The target is an endonuclease domain-containing protein from Intrasporangiaceae.

Target sequence: MGESRARLVLVELGLDVRSQVAIYDDDGDFVGRVDFLVDGDVVVEFDGAVKYDGAEGRDALVAEKIREDRLRALGYRVIRLTWADLDRPSYVAGLIRRARGS

Starting nanobody, numbered sequentially along the chain: QVQLQESGGGLVQAGGSLRLSCAASGHRRILLAMGWFRQAPGKEREFVGAILANGRRKSYADSVKDRFTISRDNAKNTVYLEMNNLKPEDTAVYYCAASEEVPGRWYDGDGYDYWGQGTQVTVSS

Predicted starting complex, target first:
């Protein structure tokens, strides 16, 4: 549900939005499947789903950080949207513009 | 449907340079991968190089590394290949290829959805 709203917000901003995009590294190894790839450059993740509690939560947070670092190393810009952000389309546009660079 | 149009081929002396262009038409969305393959007479089509839509992920065949530079303009769905220090073994028909998905293996032609008609590059010794 949150991802569907996030997609709508991104599409209504006039962006090229691809959902559930598989990303591979230069050796052909799978890095991850991202929620959205915007304009071929900006990875947009909807970060409202999972509470990270206890040891299992810490492992999940570490795994997400490693995955995000791999995406950035491949040259992707990465932003995360929350539920609150979905009510602020202009703020989302600003995040994406800043992530695409100067 | 999507059509790829190459340009910039021709005849050049060894050591010379050429710049190829390939524009995609009939497509409303950014092509997530664009690249170049080439085929010399009597040989199989081979990978030259590719670039993903973020403009920073690039891959080249070893034989052209450091001599060829790939770039793209996402607003125009156009890929470019700057070929420097050309050698007679670079003589081939150069084909533009594109994919709507990020390919897992860049050198594999089966990962590309669209192909151009090719442009001839001839390098005289």
């Amino acid at each position: 549900m949150g991802e569907s709203r996030a997609r709508l917000v991104l599409v209504e901003l006039g962006l090229d939005v691809r959902s559930q995009v598989a990303i591979y590294d230069d050796d052909g190894d799978f890095v991850g499947r991202v929620d959205f790839l915007v304009d071929g450059d900006v990875v947009v993740e909807f970060d409202g789903a999972v509470k990270y509690d206890g040891a299992e939560g810490r492992d999940a947070l570490v795994a997400e950080k490693i995955r995000e670092d791999r995406l950035r190393a491949l040259g992707y810009r990465v932003i995360r949207l929350t539920w609150a952000d979905l009510d602020r389309p202009s703020y989302v546009a600003g995040l994406i513009r800043r992530a695409r660079g100067s | 449907q999507v059509q790829l149009q190459e340009s910039g081929g021709g005849l050049v002396q060894a050591g010379g340079s050429l710049r190829l262009s390939c524009a995609a038409s009939g497509h409303r969305r950014i092509l997530l991968a664009m690249g170049w393959f080439r085929q010399a007479p009597g040989k199989e089509r081979e990978f030259v190089g590719a670039i993903l839509a973020n403009g920073r992920r690039k891959s080249y065949a070893d034989s052209v590394k450091d001599r060829f530079t790939i770039s793209r303009d996402n607003a125009k769905n156009t890929v470019y290949l700057e070929m420097n220090n050309l050698k007679p073994e670079d003589t081939a028909v150069y084909y533009c290829a594109a994919s709507e998905e990020v390919p897992g293996r860049w050198y594999d032609g089966d990962g590309y959805d669209y192909w151009g008609q090719g442009t001839q590059v001839t390098v005289s010794s």

All structures and binding outcomes described here are computational predictions, and none has been measured.

The first variant carries Glu100Pro in the binder's CDR3, and it is disfavored by the calculation relative to the starting design. Glu100 makes a backbone hydrogen bond to the target's Arg18, and proline keeps it. Elsewhere, the binder's Arg57 loses its hydrogen bond to the target's Tyr76. Proline stiffens the backbone and removes a negative charge from the neighborhood of an arginine, either of which could be a cost. The starting design remains the incumbent, the best so far and the basis for the next mutation.

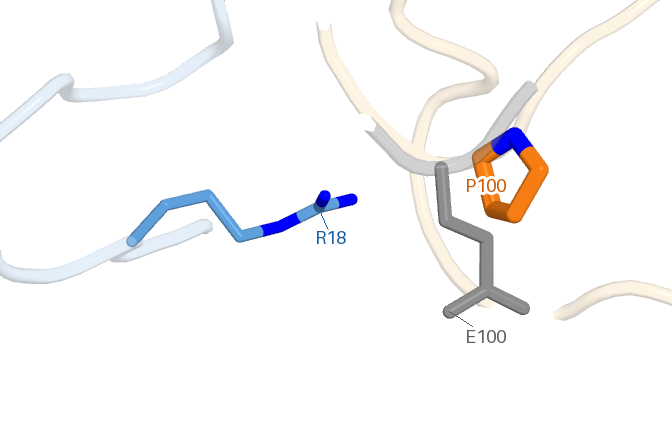
Glu100Pro beside the target's Arg18, with the old side chain in gray, the new one in orange and target residues in blue. In every panel, a dashed line is a polar contact in that particular model; a bond that most other predictions lack is treated as absent in the text.

Glu100Leu also scores below the incumbent. The backbone bond to the target's Arg18 survives, while the binder's Arg57 again loses its bond to Tyr76 and now packs against the target's Asp25. Leucine does not constrain the backbone as proline does, so the missing carboxylate is a more likely common cause than stiffness.

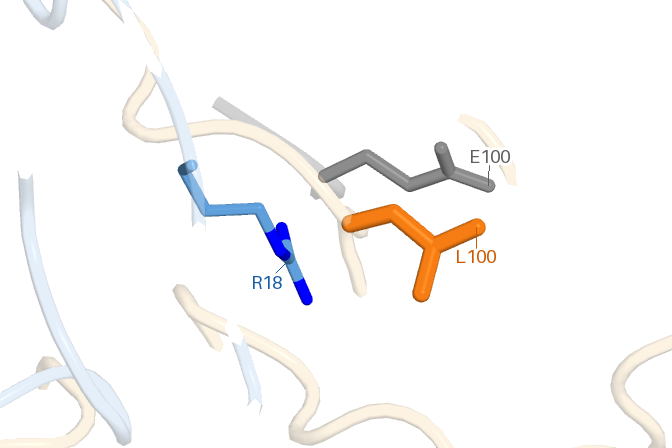
Glu100Leu with the target's Arg18.

With Glu100Ala and Pro103Phe together, computed binding goes down. Ala100 holds the same backbone bond to the target's Arg18, and the bond from binder Arg57 to target Tyr76 is once more absent. Pro103 has no steady contact with the target, and the phenylalanine that replaces it only grazes Tyr24. The two mutations cannot be separated, although the result fits a preference for an acid at position 100. Neither is kept.

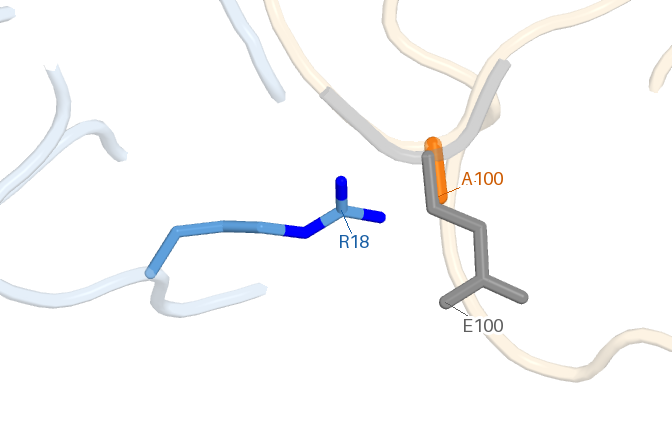
Glu100Ala with the target's Arg18.

Val102Ile and Trp106Tyr, both in CDR3, leave computed binding about level with the incumbent. Val102 lies lightly against the target's Val21, Ala22, Ile23 and Tyr76, and isoleucine adds only a faint touch on Leu37. At position 106, either aromatic ring just reaches the target's Asp26. These are conservative exchanges at loosely engaged positions, and the incumbent stays as it is.

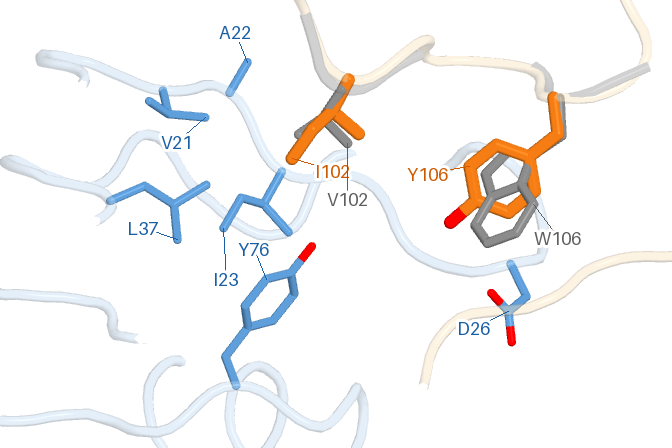
Val102Ile and Trp106Tyr with the target's Val21, Ala22, Ile23, Asp26, Leu37 and Tyr76.

Gly104Arg, further into CDR3 than position 102, is favored by the calculation. The glycine hardly meets the target's Tyr24 and Gly28, whereas the arginine packs against Tyr24 and hydrogen-bonds to the backbone of Gly28. A long side chain with a polar tip suits a site that offers both an aromatic ring and an exposed loop backbone, and these new contacts probably account for the gain. The bond from binder Arg57 to target Tyr76 disappears here too, so its loss need not make a variant worse and is a weak explanation for the results at position 100. This variant becomes the incumbent.

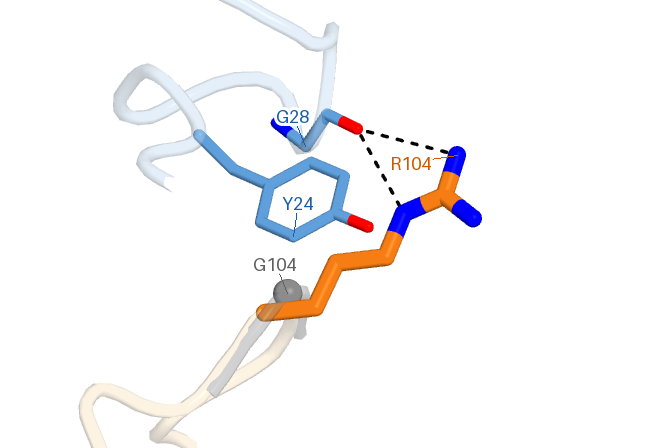
Gly104Arg with the target's Tyr24 and Gly28.

Adding Gly55Arg in CDR2 together with Val102Ile in CDR3 gives a variant that ranks higher again. Neither glycine nor arginine at position 55 makes a steady target contact. Ile102 remains a light contact, brushing the target's Ile23 instead of Ala22 while staying near Val21, Leu37 and Tyr76. The neighbors in CDR2 shift: Asn54 gains packing on the target's Tyr76, and Arg56 loses both its salt bridge with Asp41 and its hydrogen bond to the backbone of Gly75. These contacts do not clearly explain the gain, and neither mutation can be credited alone. Both are carried forward.

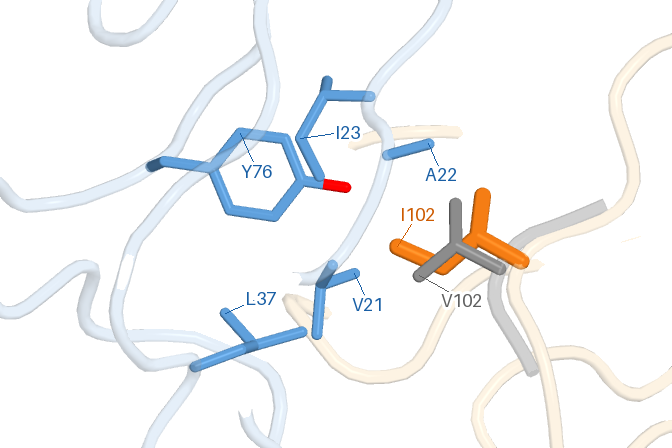
Val102Ile with the target's Val21, Ala22, Ile23, Leu37 and Tyr76.

Arg56Ile in CDR2 is computed to be favorable. In the incumbent, Arg56 has no polar bonds to the target left, and it packs on Gly75 with its positive charge close to the target's Arg77. Isoleucine preserves the packing without that charge. Relief of repulsion is the likely benefit, and Ile56 joins the incumbent.

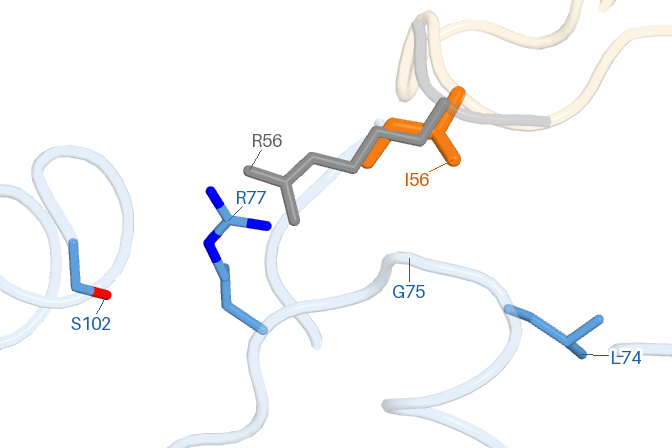
Arg56Ile with the target's Leu74, Gly75, Arg77 and Ser102.

Leu32Phe in CDR1 sends computed binding sharply down. Leu32 packs against the target's Arg18 and Leu37, and phenylalanine keeps both contacts while also reaching Gly40. The losses appear in CDR3. The binder's Glu100 gives up a salt bridge that it makes with Arg18 in the incumbent, and Arg104 loses its packing and hydrogen bond at the target's Gly28. The larger ring seems to disturb how the binder sits, at a cost well beyond the value of one added contact. Leu32 stays.

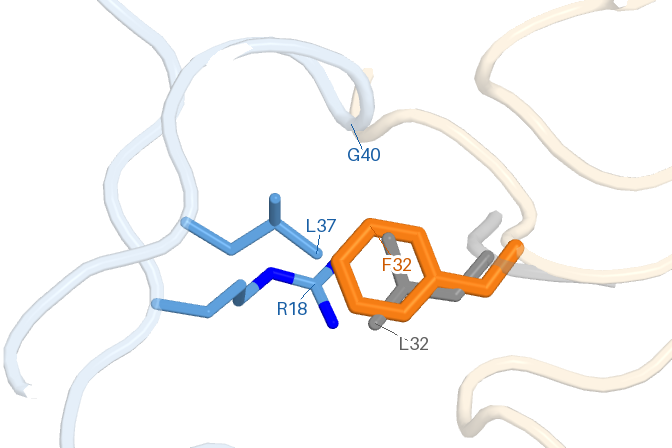
Leu32Phe with the target's Arg18, Leu37 and Gly40.

Arg29Gln, also in CDR1, scores above the incumbent. Arg29 hydrogen-bonds to the backbone of the target's Val17 and packs on Arg18, which brings two positive charges close together. Its salt bridge with the target's Asp16, present in the starting design, is no longer seen by this stage. Glutamine keeps the Val17 bond and the Arg18 packing, and it both packs against and hydrogen-bonds to Asp16. A closer fit to Asp16 and the removal of a guanidinium group from beside Arg18 may each contribute. Gln29 is carried forward.

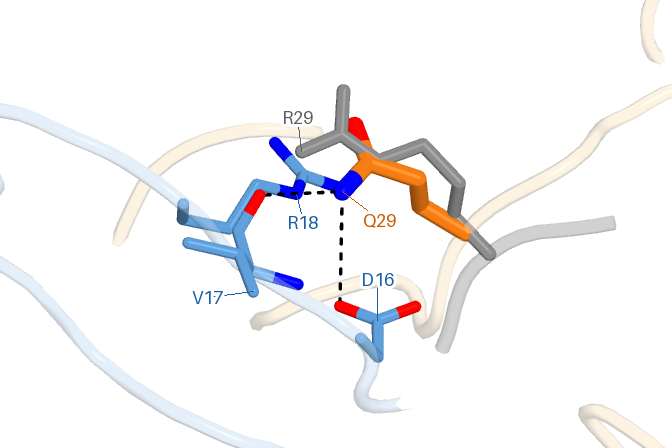
Arg29Gln with the target's Asp16, Val17 and Arg18.

The pair Asn54Tyr and Arg104Phe is strongly disfavored by the calculation. In the incumbent, Asn54 makes a backbone-to-backbone hydrogen bond with the target's Gly40, packs on Asp41 and Tyr76, and bonds to the backbone of Leu74. Arg104 holds the target's Tyr24 and Gly28. With aromatic rings at both positions, the binder has no reliably predicted placement on the target, so no new contacts can be described. Two well-connected polar residues change at once, and the damage cannot be apportioned between them. The incumbent keeps both.

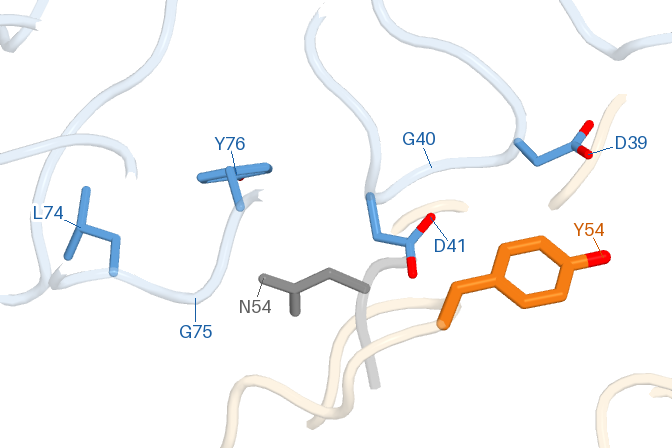
Asn54Tyr with the target's Asp39, Gly40, Asp41, Leu74, Gly75 and Tyr76.

Ala53Gly with Trp106Tyr ranks lower than the incumbent. Ala53 in CDR2 packs on the target's Gly40, while glycine makes only glancing contact with Gly40 and Asp41. Tyr106 engages the target's Asp26 more fully than tryptophan does, with packing and a hydrogen bond.

CDR2 also rearranges in this variant. Asn54 loses its backbone bond with Gly40, the backbones of Asn54 and Arg55 bond to the target's Asp41, and Arg55 reaches the backbone of the target's Arg100. In CDR1, Gln29 lets go of Asp16. Several new hydrogen bonds therefore fail to make up for the original arrangement. Losing the alanine methyl may loosen the loop, but that mutation is not tested alone, and neither is kept.

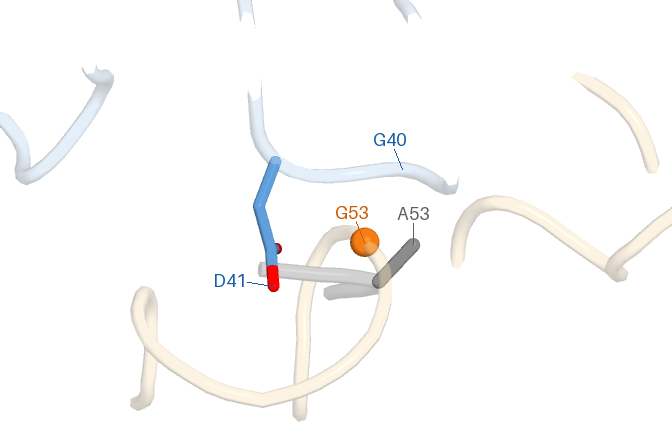
Ala53Gly with the target's Gly40 and Asp41.

Ala53Leu on its own scores far below the incumbent. Leucine still packs on the target's Gly40 and gains no other partner, while the binder's Gln29 loses its contacts with Asp16 and its bond to the backbone of Val17. There appears to be little room over Gly40, so that extra bulk in CDR2 displaces CDR1. Ala53 is retained.

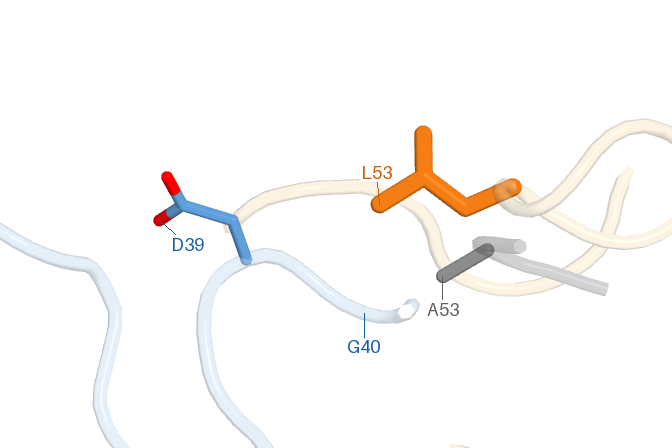
Ala53Leu with the target's Asp39 and Gly40.

Ile56Val makes no clear difference to computed binding. The shorter side chain only skims the target's Leu74 and Gly75, where isoleucine packs on Gly75, and the neighboring Arg55 gains a salt bridge with the target's Asp41. These changes may offset each other, or close packing here may matter little. Both residues avoid placing a positive charge near the target's Arg77, consistent with the earlier gain at this position. The incumbent keeps Ile56.

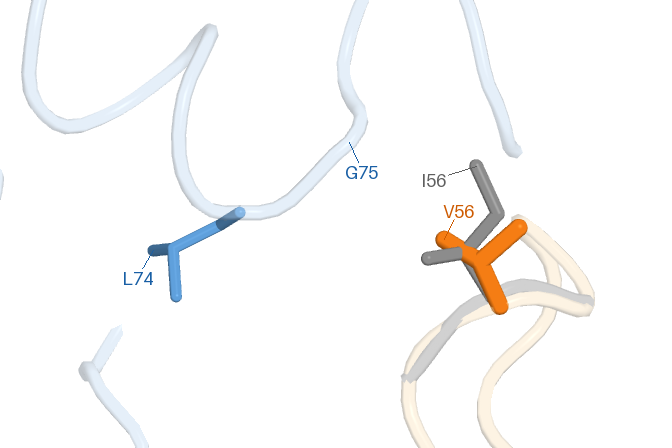
Ile56Val with the target's Leu74 and Gly75.

Combining Leu32Trp with Arg104Ser is computed to be highly unfavorable. Tryptophan packs on the target's Val21 as well as Arg18 and Leu37, but serine makes no lasting contact where arginine held Tyr24 and Gly28. The binder's Gln29 loses its hydrogen bonds to Asp16 and Val17, and Asn54 loses its backbone bond with Gly40. The disruption across loops recalls Leu32Phe, although removing Arg104 could also account for part of the drop. The incumbent is unchanged.

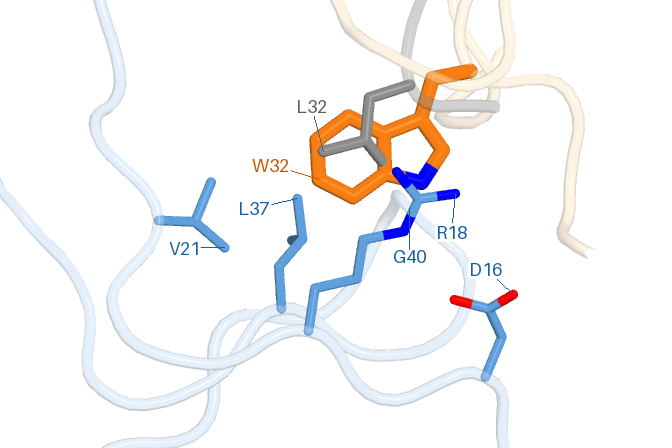
Leu32Trp with the target's Asp16, Arg18, Val21, Leu37 and Gly40.

Asn54Trp produces a large fall in computed binding. Of the asparagine's contacts with the target's Gly40, Asp41, Leu74 and Tyr76, only packing on Asp41 remains. The binder's Gln29 also comes away from Asp16 and the Val17 backbone. This single mutation shows that a bulky ring at position 54 is enough to upset the modelled interface. The site probably needs a compact polar residue that can bond to the target's backbone while letting CDR2 lie close, and Asn54 stays.

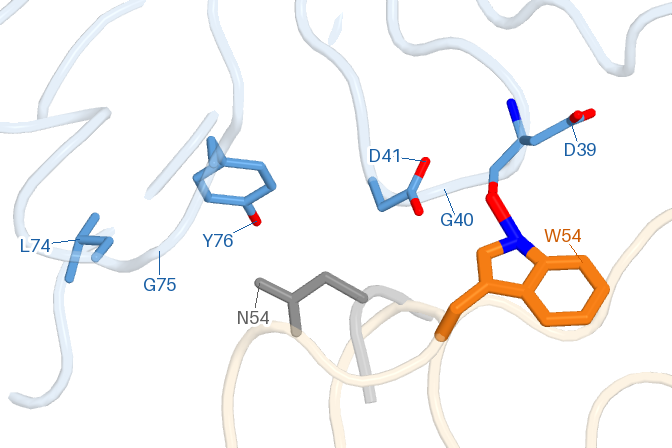
Asn54Trp with the target's Asp39, Gly40, Asp41, Leu74, Gly75 and Tyr76.

Gln29Lys ranks about even with the incumbent. Lysine keeps the packing on the target's Asp16 and Arg18 and the bond to the Val17 backbone, but it lacks the hydrogen bond to Asp16 and brings its charge near the target's Arg7. This refines the reading of Arg29Gln: a positive charge is tolerated here, and the Asp16 hydrogen bond is dispensable. What glutamine and lysine share, and the replaced arginine lacks, is packing on Asp16 without a like charge close to Arg18. Gln29 remains in place.

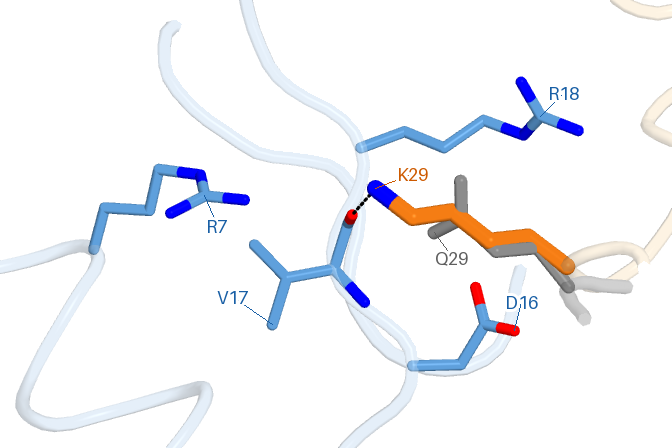
Gln29Lys with the target's Arg7, Asp16, Val17 and Arg18.

The calculation is essentially indifferent to Glu100Asp. In the incumbent, Glu100 makes both a backbone hydrogen bond and a salt bridge with the target's Arg18. Aspartate loses the backbone bond but packs on Arg18 and keeps the salt bridge. Set against the earlier neutral replacements, this suggests that the charge matters more than the exact length of the side chain. Glu100 is retained.

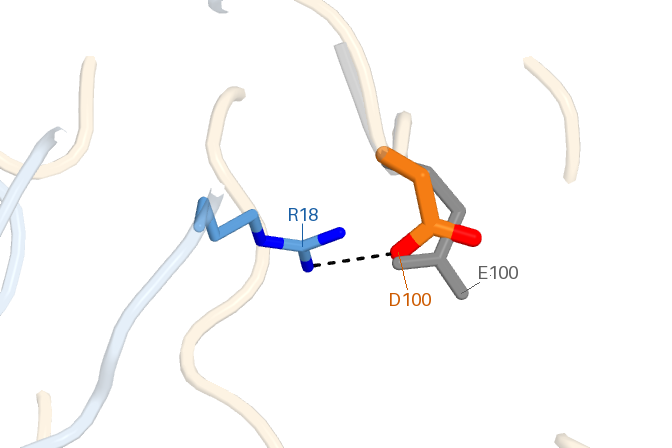
Glu100Asp with the target's Arg18.

Glu100Tyr is computed to be unfavorable. Tyrosine keeps the backbone bond and packs against the target's Arg18, but the salt bridge is gone. Aromatic rings often pair well with arginine, yet here that contact does not appear to replace the acid, so the mutation is not kept.

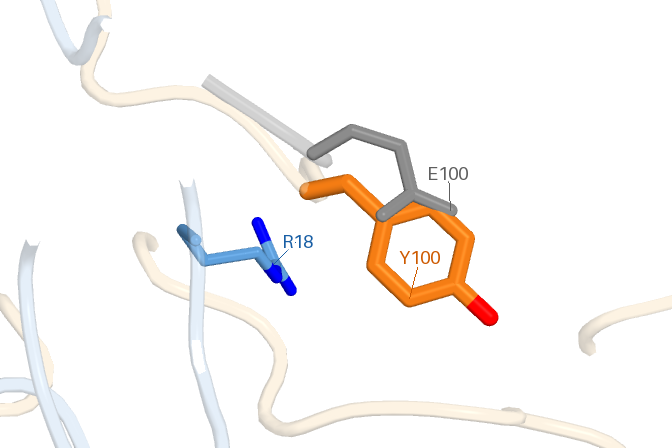
Glu100Tyr with the target's Arg18.

The best design overall carries Arg29Gln, Gly55Arg, Arg56Ile, Val102Ile and Gly104Arg. It ranks far above the starting nanobody in computed binding, and its interface is predicted with confidence.

Final sequence: QVQLQESGGGLVQAGGSLRLSCAASGHRQILLAMGWFRQAPGKEREFVGAILANRIRKSYADSVKDRFTISRDNAKNTVYLEMNNLKPEDTAVYYCAASEEIPRRWYDGDGYDYWGQGTQVTVSS

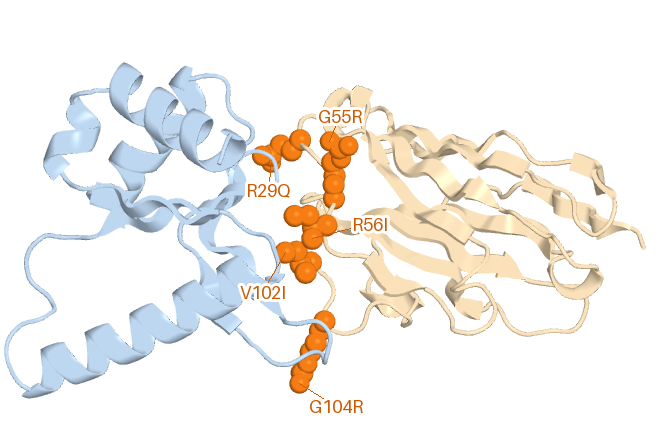
The whole final complex, with the target in pale blue, the binder in pale orange and the side chains that differ from the start as orange spheres.

Around the target's Asp16 to Arg18, the predictions favor a close-fitting CDR1 supported by an acid in CDR3. Binder position 29 does best with glutamine or lysine, which pack on Asp16 and bond to the Val17 backbone. Position 32 suits leucine, against Arg18 and Leu37, and position 100 suits glutamate or aspartate, paired with Arg18. Ile30 bonds through its backbone to Asp16 and Arg18 and packs on Asp16 and Asp39, though it is never varied.

Against the target's Gly40, Asp41 and Leu74 to Tyr76, the predictions favor compact CDR2 residues: alanine at 53, asparagine at 54, and an uncharged isoleucine or valine at 56. Along the target's Tyr24 to Gly28, they favor the reach and hydrogen bonding of arginine at 104. The binder's Arg57, also never varied, links these two regions through a salt bridge with Asp26, a bond to the Tyr24 backbone and contacts with Leu74 and Tyr76. Arg55 and Ile102 enter together and have little direct contact, so their individual value is unsettled.

The calculation disfavors arginine at 29 or 56, where it lies next to a target arginine, and every uncharged replacement tried at 100. Above all it disfavors added bulk at 32, 53 and 54, where a larger side chain can keep or even add a local contact while the other loops lose theirs.